Engineer: The target is an Fe-S oxidoreductase from Bacteroidota.

Target sequence: MNLKELTDYGKAEKEFYLKWIKKAKKTNNRTLDEQFHKSHNEAFRKIDCLVCANCCKTTSPIFRDVDIKRLSKRVRLTESKFIDAYLKIDEDQDYVLQSSPCTFLGADNYCSVYEDRPLACREYPHTDRKNMYQILDLTRKNMEVCPAVSFIVKEISKKI

Starting minibinder: QSEEERLHEEFDRLFDAGDYDGAAEVAERLYELDPRDLDAQEKMKYKEERERLGGSPADAEEALRLAKRDLKKNRRALGFPPN

Computed backbone of the complex, before any changes:
């Protein structure tokens, strides 16, 4: 599957994976994490985020207060001016980017503020963490955005 | 069962038994084991809020409510919001 086919699969198979995560939550935590680790490594040997950048192009991370503090200093604005320039409040009262693509995404798909990225972007898509059971609902949603996540979860579902 | 899984169950047992100080000590141990564990972050937040609010059962219940709200934000911060 190409990158677009992987995210389309994640959208089309939502109901299957909603049922699958119930089964996955019953799997031994270490076994589940090991499967994610293996499939994560396989996926990122095949998928280059500099080629893809779909999350930066189509959606937004959440900006926590600590992210706003760090990033406003990076771009030499007050926090209030940073919020006014780049962010808006969504339905859940969280700070997100005003629009897509991400303002900090360059034409070469590099992030202009990479060292100071929001916590949401650090280690995204979070498929190589301890205690993956805690974020399976989020991981299912990320199949719709990140082709690597779609690949990873699809491969694990063949084994679990 | 992992040590972390056992300690999470112990937190619940102590809190349900009204041993709020014991629950807070377990929360700190869990956080020390893995500061990135979302459930450990929640329990550490409970400990912090209880220290601020006080030692009554009502304060412990409120501290836990605030910790659960904080967990919701921490989990969302690991993802991108849906449309």
């Amino acid at each position: 599957m190409n990158l677009k086919e992987l995210t389309d699969y994640g959208k089309a198979e939502k109901e299957f994976y909603l049922k699958w995560i119930k089964k996955a939550k019953k799997t031994n935590n270490r076994t589940l994490d090991e499967q994610f680790h293996k499939s994560h490594n396989e996926a990122f040997r095949k998928i280059d985020c500099l080629v893809c950048a779909n999350c930066c192009k189509t959606t937004s991370p959440i900006f926590r207060d600590v992210d706003i503090k760090r990033l406003s200093k990076r771009v030499r604005l007050t926090e209030s001016k940073f919020i006014d320039a780049y962010l808006k409040i969504d339905e859940d009262q969280d700070y997100v980017l005003q629009s897509s693509p991400c303002t900090f995404l360059g034409a070469d798909n590099y992030c202009s503020v990479y060292e100071d990225r929001p916590l949401a972007c650090r280690e995204y898509p979070h498929t190589d963490r301890k205690n993956m059971y805690q974020i399976l609902d989020l991981t299912r949603k990320n199949m719709e955005v990140c082709p690597a996540v779609s690949f990873i979860v699809k491969e694990i579902s063949k084994k679990i | 069962q992992s040590e972390e899984e056992r300690l999470h169950e112990e937190f619940d047992r102590l809190f349900d038994a009204g041993d709020y100080d014991g629950a807070a000590e377990v929360a700190e141990r869990l956080y020390e084991l893995d500061p990135r564990d979302l459930d450990a972050q929640e329990k550490m937040k409970y400990k912090e809020e209880r220290e601020r609010l006080g030692g009554s059962p009502a304060d412990a219940e409120e501290a836990l409510r605030l910790a659960k709200r904080d967990l919701k934000k921490n989990r969302r911060a690991l993802g991108f919001p849906p449309n």

Analyst: All the structures and binding outcomes discussed here are computed rather than measured.

Engineer: The first trial is D70F, in the binder's fourth helix. What does it do?

Analyst: The predicted effect is negative. Asp70 only grazes the target's Arg64, and phenylalanine finds no steady partner. New contacts elsewhere, including a hydrogen bond from binder Asp39 to target Tyr133, do not compensate. Removing a negative charge near an arginine may be the cost. The starting design remains the running best.

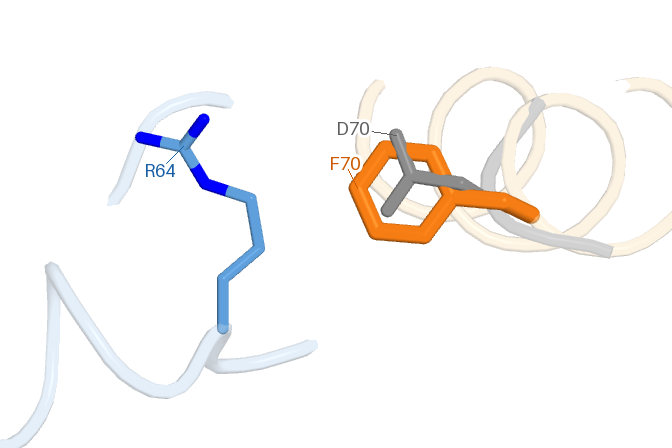
Binder mutation D70F near target Arg64, with the old side chain in gray, the new one in orange and target residues in blue. Only one of the repeated predictions is pictured each time, with dashes for its possible hydrogen bonds; the description keeps to bonds found in a majority of the models.

Engineer: What about E4D, in the first helix?

Analyst: Predicted binding is essentially unchanged, so the mutation is not kept. Glu4 forms a salt bridge with the target's Lys130, and aspartate, one carbon shorter, still reaches it. The bond from binder Asp39 to target Tyr133 appears here too.

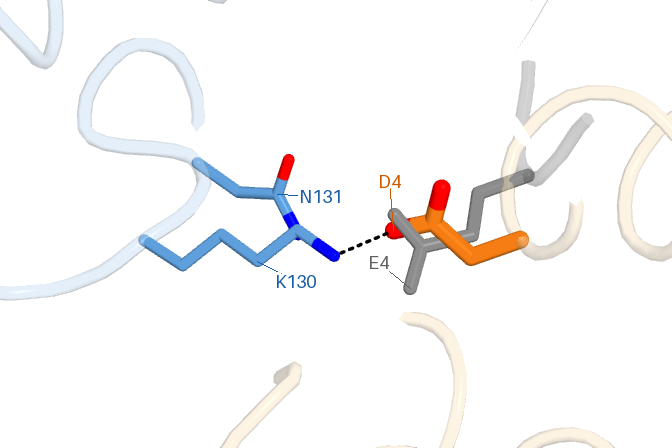
Binder mutation E4D with target Lys130 and Asn131.

Engineer: How does R36Q, in a binder loop, compare?

Analyst: The predicted effect is neutral, and Arg36 stays. Arginine forms a salt bridge with target Glu123 but also lies near the like charge of target Arg129. Glutamine gives up both the attraction and the repulsion, which may cancel, and keeps the backbone hydrogen bond to Arg129.

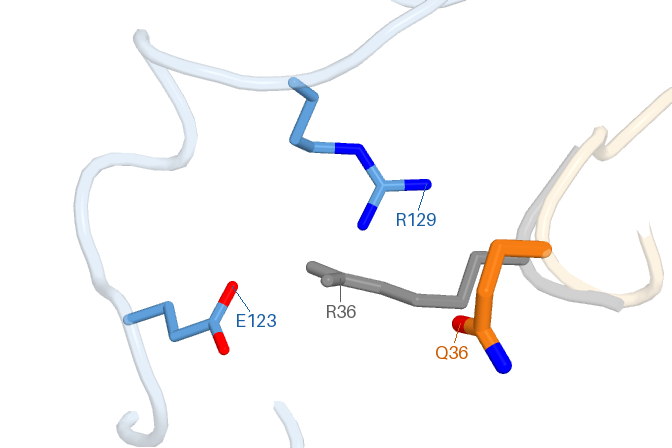
Binder mutation R36Q with target Glu123 and Arg129.

Engineer: And D34N, in the same loop?

Analyst: That makes a poorer predicted binder. Asp34 lightly touches the target's Lys130 and Asn131. With asparagine, the binder cannot be placed with confidence, so there are no reliable new contacts to compare. The negative charge may help near Lys130, or may steady the loop.

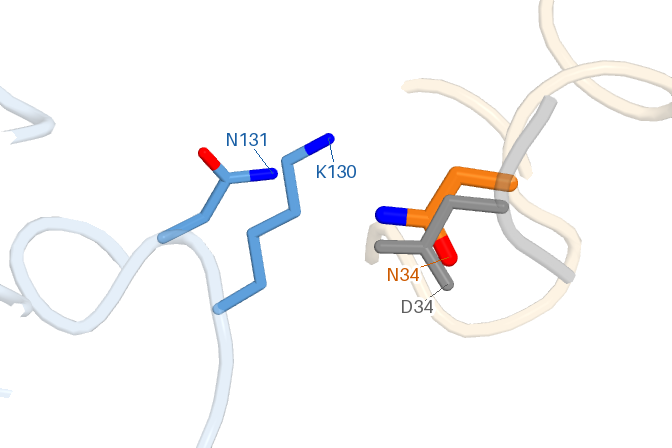
Binder mutation D34N with target Lys130 and Asn131.

Engineer: What happens with N74Y, in the fourth helix?

Analyst: Its predicted effect is negative. Asn74 hydrogen-bonds to the target's Arg64, whereas tyrosine merely brushes it. Nearby, binder Arg76 loses its salt bridge to target Asp90, although binder Asp39 again gains its bond to target Tyr133. The compact amide probably fits beside Arg64 better than a bulky ring.

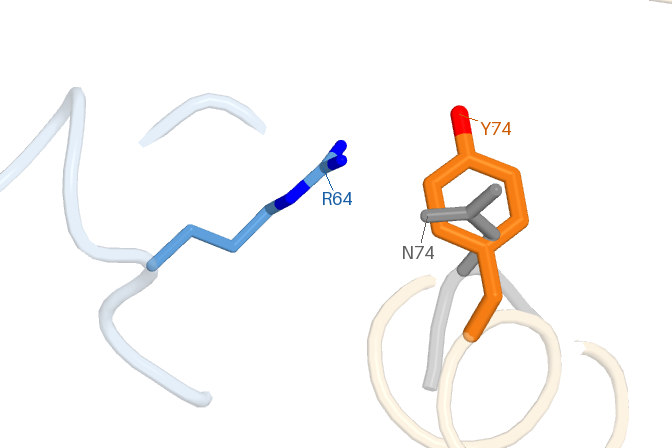
Binder mutation N74Y with target Arg64.

Engineer: Take D39Q, in the third helix.

Analyst: This design is a poorer predicted binder than the running best. Asp39 hydrogen-bonds to the target's Gln134, while the longer, neutral glutamine makes only glancing contact with Gln134 and Tyr133. Binder Asp37 picks up a hydrogen bond to target Asn131, but the short carboxylate at 39 seems to be worth more.

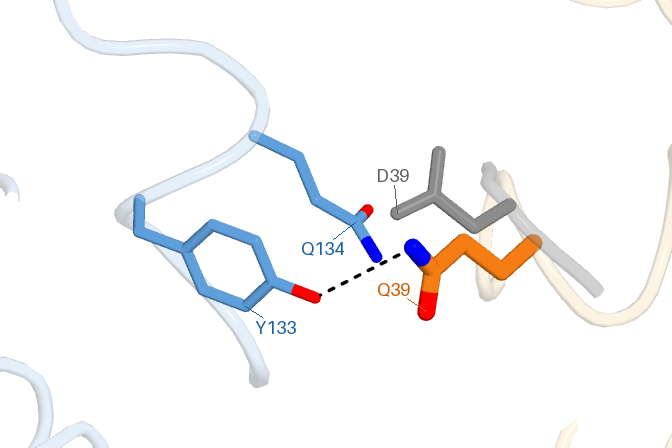
Binder mutation D39Q with target Tyr133 and Gln134.

Engineer: What does its neighbour do on mutation, in L38S?

Analyst: The predicted effect is strongly negative. Leu38 packs against the target's Gln134 and hydrogen-bonds to it through the backbone. With serine, the binder's placement becomes uncertain. Serine has the same backbone atoms, so I infer that leucine's nonpolar bulk matters, either against the target or in holding this helix in position.

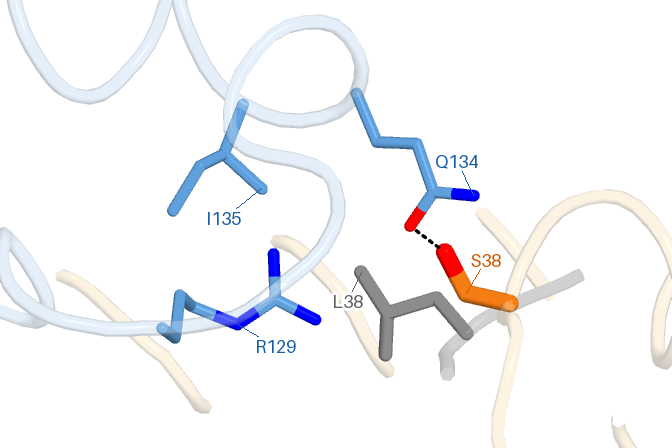
Binder mutation L38S with target Arg129, Gln134 and Ile135.

Engineer: Next is P81F, in the binder's C-terminal loop.

Analyst: It gives a better predicted binder and becomes the running best. Pro81 sits loosely against the target's Thr59, Ser60, Ile62, Asp90 and Val96. Phenylalanine packs on Ile62 and forms a backbone-to-backbone hydrogen bond with Ser60. Proline lacks a backbone NH and restricts the chain's shape, so replacing it plausibly allows that pairing while adding a ring to cover Ile62. Binder Asn83 also settles against target Ser99, and binder Asp39 bonds to target Tyr133.

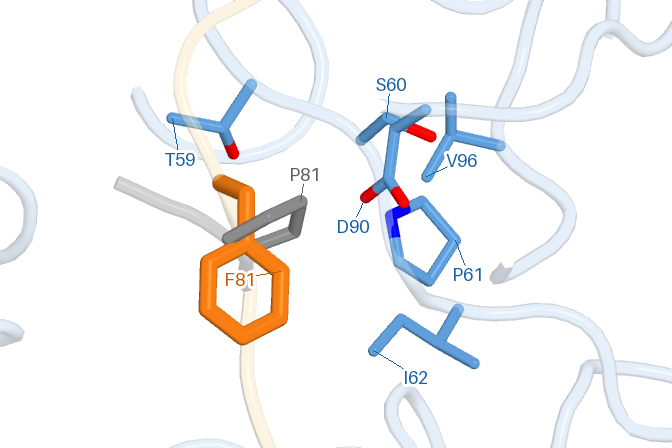
Binder mutation P81F with target Thr59, Ser60, Pro61, Ile62, Asp90 and Val96.

Engineer: With Phe81 in place, what does E42M do in the third helix?

Analyst: The predicted effect is positive, and the running best now carries Met42 as well. Neither glutamate nor methionine has a steady target contact here. The only gain is that binder Asn83 packs on target Ser60, so the contacts offer little explanation. Methionine might help the binder's own packing, but that is a guess.

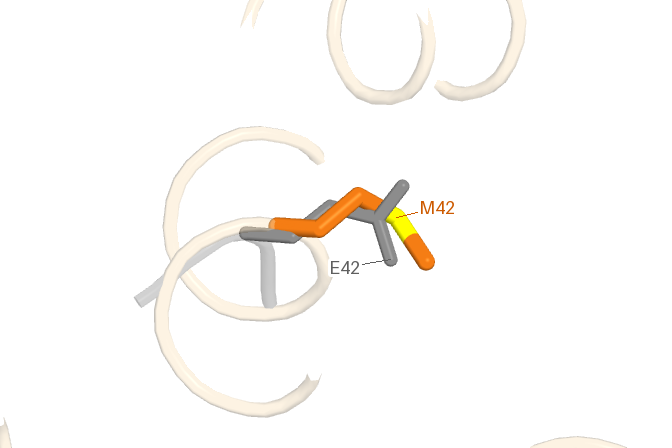
Binder mutation E42M, with no target residue close enough to be drawn.

Engineer: How does D39Q fare on this background?

Analyst: It yields a much poorer predicted binder. Asp39 now hydrogen-bonds to both Tyr133 and Gln134 of the target, and glutamine keeps neither bond. Binder Asn83 also slips off target Ser60, while binder Lys73 gains a salt bridge to target Asp94. The penalty may be larger than before because aspartate now has more to lose.

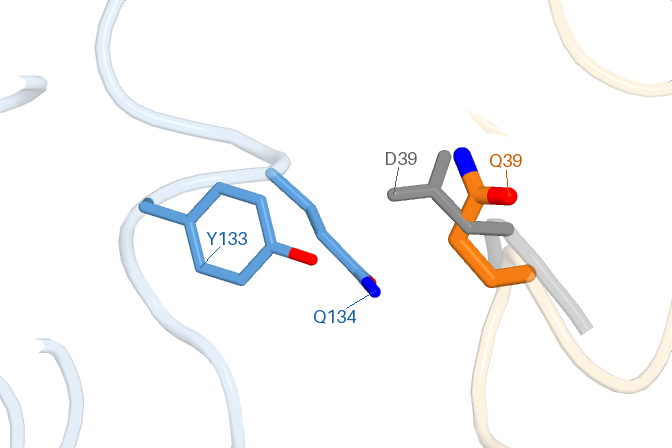
Binder mutation D39Q with target Tyr133 and Gln134.

Engineer: What about F80P, in the C-terminal loop?

Analyst: Here the predicted effect is large and negative. Phe80 nestles among the target's Cys55, Thr59, Ser60, Pro61, Ala120, Cys121 and Tyr124. Proline leaves that pocket and lies against target Lys141 and Asn142. Binder Leu78 loses its backbone hydrogen bond to target His126, and binder Asn83 loses its contacts with target Ser60 and Leu97. Some contacts form elsewhere, but a short, rigid residue probably cannot fill the pocket and redirects the loop.

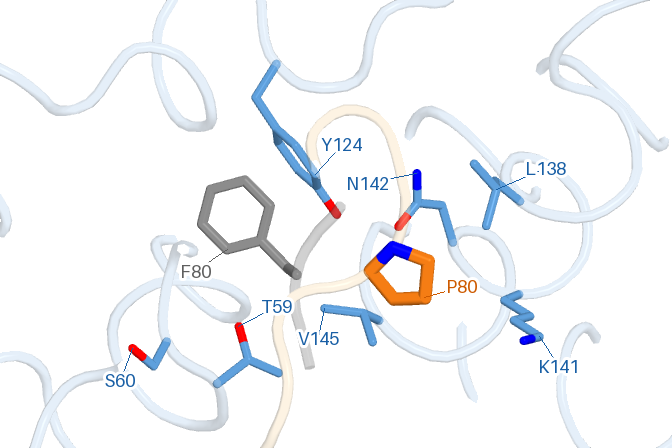
Binder mutation F80P with target Thr59, Ser60, Tyr124, Leu138, Lys141, Asn142 and Val145.

Engineer: Back in the first helix, what comes of E4M?

Analyst: A poorer predicted binder. The salt bridge to target Lys130 disappears and methionine makes no lasting contact, though binder Asp37 gains a hydrogen bond to target Asn131. The cause could be the lost charge or a nonpolar side chain at a polar edge; this trial cannot separate them.

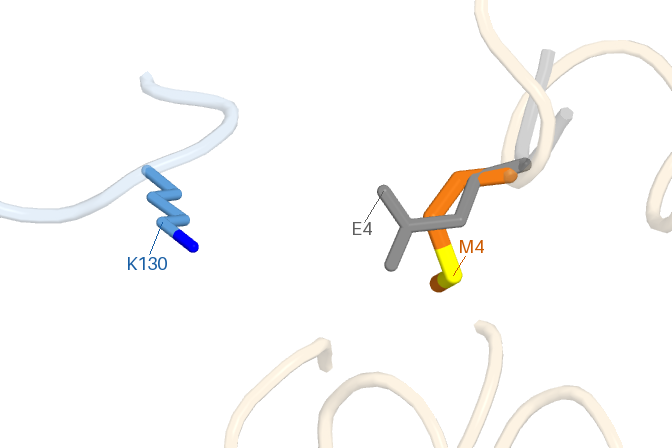
Binder mutation E4M with target Lys130.

Engineer: And N83H, at the binder's C-terminus?

Analyst: The mutation has a negative predicted effect. Asn83 packs on the target's Ser60 and Ser99 and hydrogen-bonds to the backbone of Leu97 and Ser99. Histidine rests against Ser99 and Ser100 without those bonds. A small amide can both donate and accept hydrogen bonds, and its shape seems to match this stretch of backbone better than the ring does.

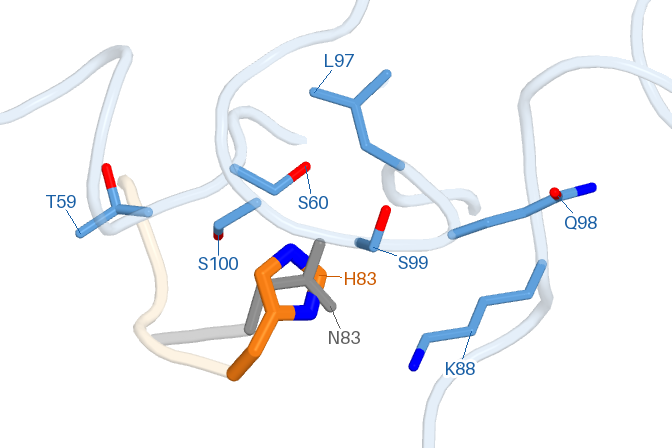
Binder mutation N83H with target Thr59, Ser60, Lys88, Leu97, Gln98, Ser99 and Ser100.

Engineer: What does F80M do?

Analyst: It is a better predicted binder and takes over as the running best. Methionine keeps phenylalanine's packing on target Pro61, Ala120, Cys121 and Tyr124, but not on Cys55, Thr59 or Ser60. Binder Asn83 now packs on target Thr59 and forms a backbone-to-backbone hydrogen bond with target Thr58. I infer that a flexible nonpolar chain fills the pocket, as proline does not, while leaving the binder's tail more room than phenylalanine does.

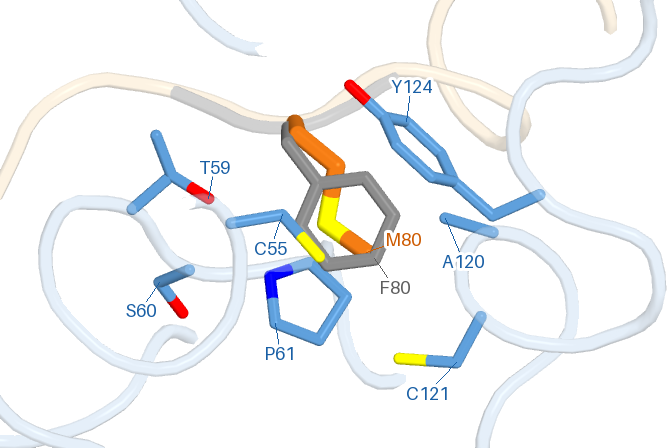
Binder mutation F80M with target Cys55, Thr59, Ser60, Pro61, Ala120, Cys121 and Tyr124.

Engineer: Consider D37T, in the loop before the third helix.

Analyst: The predicted effect is sharply negative. Asp37 hydrogen-bonds to the target's Gln134, whereas threonine packs on target Lys130. The losses spread: binder Leu38 and Arg75 lose their hydrogen bonds to Gln134, and binder Asp39 loses its bond to target Tyr133. New contacts, including a salt bridge from binder Asp34 to Lys130, do not make up for them. Asp37 appears to organize the network around Gln134.

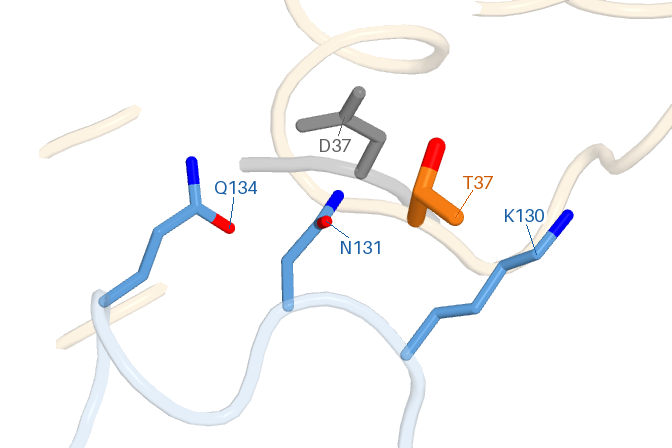
Binder mutation D37T with target Lys130, Asn131 and Gln134.

Engineer: How about E4S?

Analyst: Predicted binding stays about level, and Glu4 is retained. Serine has no steady target contact, so the salt bridge to Lys130 is gone, while binder Glu5 gains a hydrogen bond to target Asn29. Either that bond compensates or the bridge contributes little.

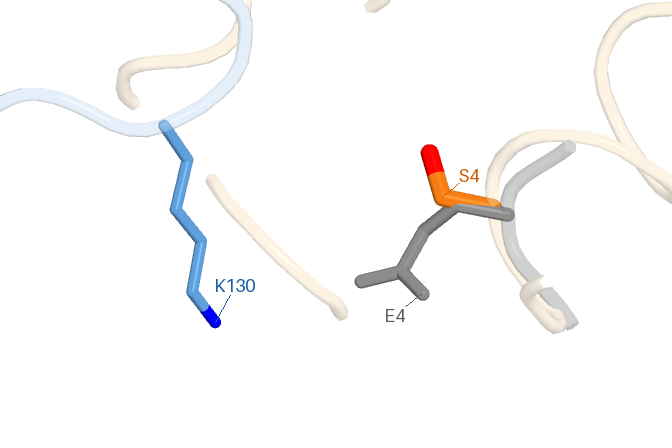
Binder mutation E4S with target Lys130.

Engineer: And E4Q?

Analyst: It is neither a better nor a poorer predicted binder, and the running best stands. Glutamine only skims target Lys130 and Asn131, with nothing gained elsewhere, so the salt bridge looks dispensable. Since aspartate, serine and glutamine are all tolerated, methionine's penalty more likely reflects its nonpolar character.

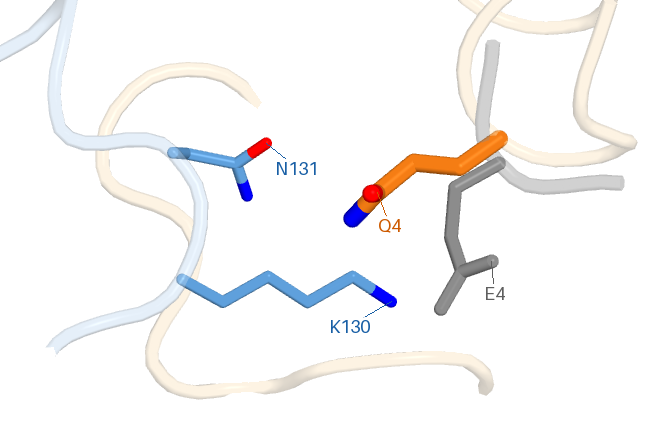
Binder mutation E4Q with target Lys130 and Asn131.

Engineer: Which design is best overall?

Analyst: The one carrying P81F, E42M and F80M. It is a far better predicted binder than the start, and its interface is modelled with confidence.

Final sequence: QSEEERLHEEFDRLFDAGDYDGAAEVAERLYELDPRDLDAQMKMKYKEERERLGGSPADAEEALRLAKRDLKKNRRALGMFPN

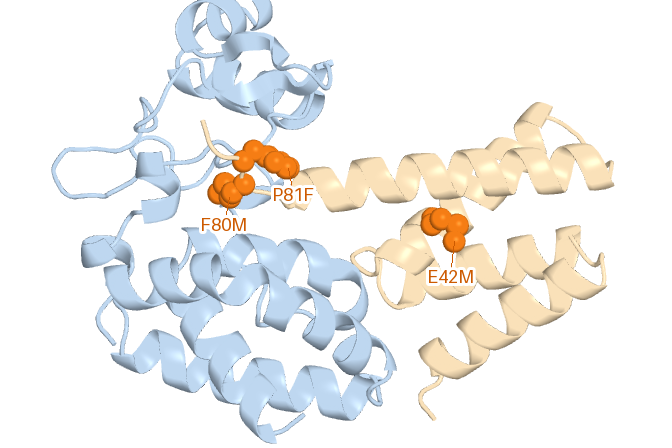
The whole final complex, with the target in pale blue, the binder in pale orange and the side chains that differ from the start as orange spheres.

Engineer: What does this target want from a binder?

Analyst: The predictions favor a firm hold on two regions. Around target Tyr133 and Gln134, they favor short carboxylates at binder positions 37 and 39, with nonpolar Leu38 between them. Along target Thr58 to Ile62, they favor a binder tail with flexible, nonpolar Met80 in the pocket by Tyr124, Phe81 covering Ile62 and pairing with the Ser60 backbone, and a small amide at 83.

The binder's fourth helix also carries modelled contacts, though these positions go untested: Arg75 bonds to the backbone of target Gln134, Arg76 pairs with target Asp90, Asp92 and Asp94, and Leu78 packs on target Leu119 and His126. Elsewhere on the binder, the predictions favor Asp34 and, for unclear reasons, Met42. Position 36 accepts glutamine, and position 4 accepts each polar residue tried.

They disfavor proline at binder positions 80 and 81, aromatic rings at 70 and 74, histidine at 83, methionine at 4 and, especially, disturbing residues 37 to 39.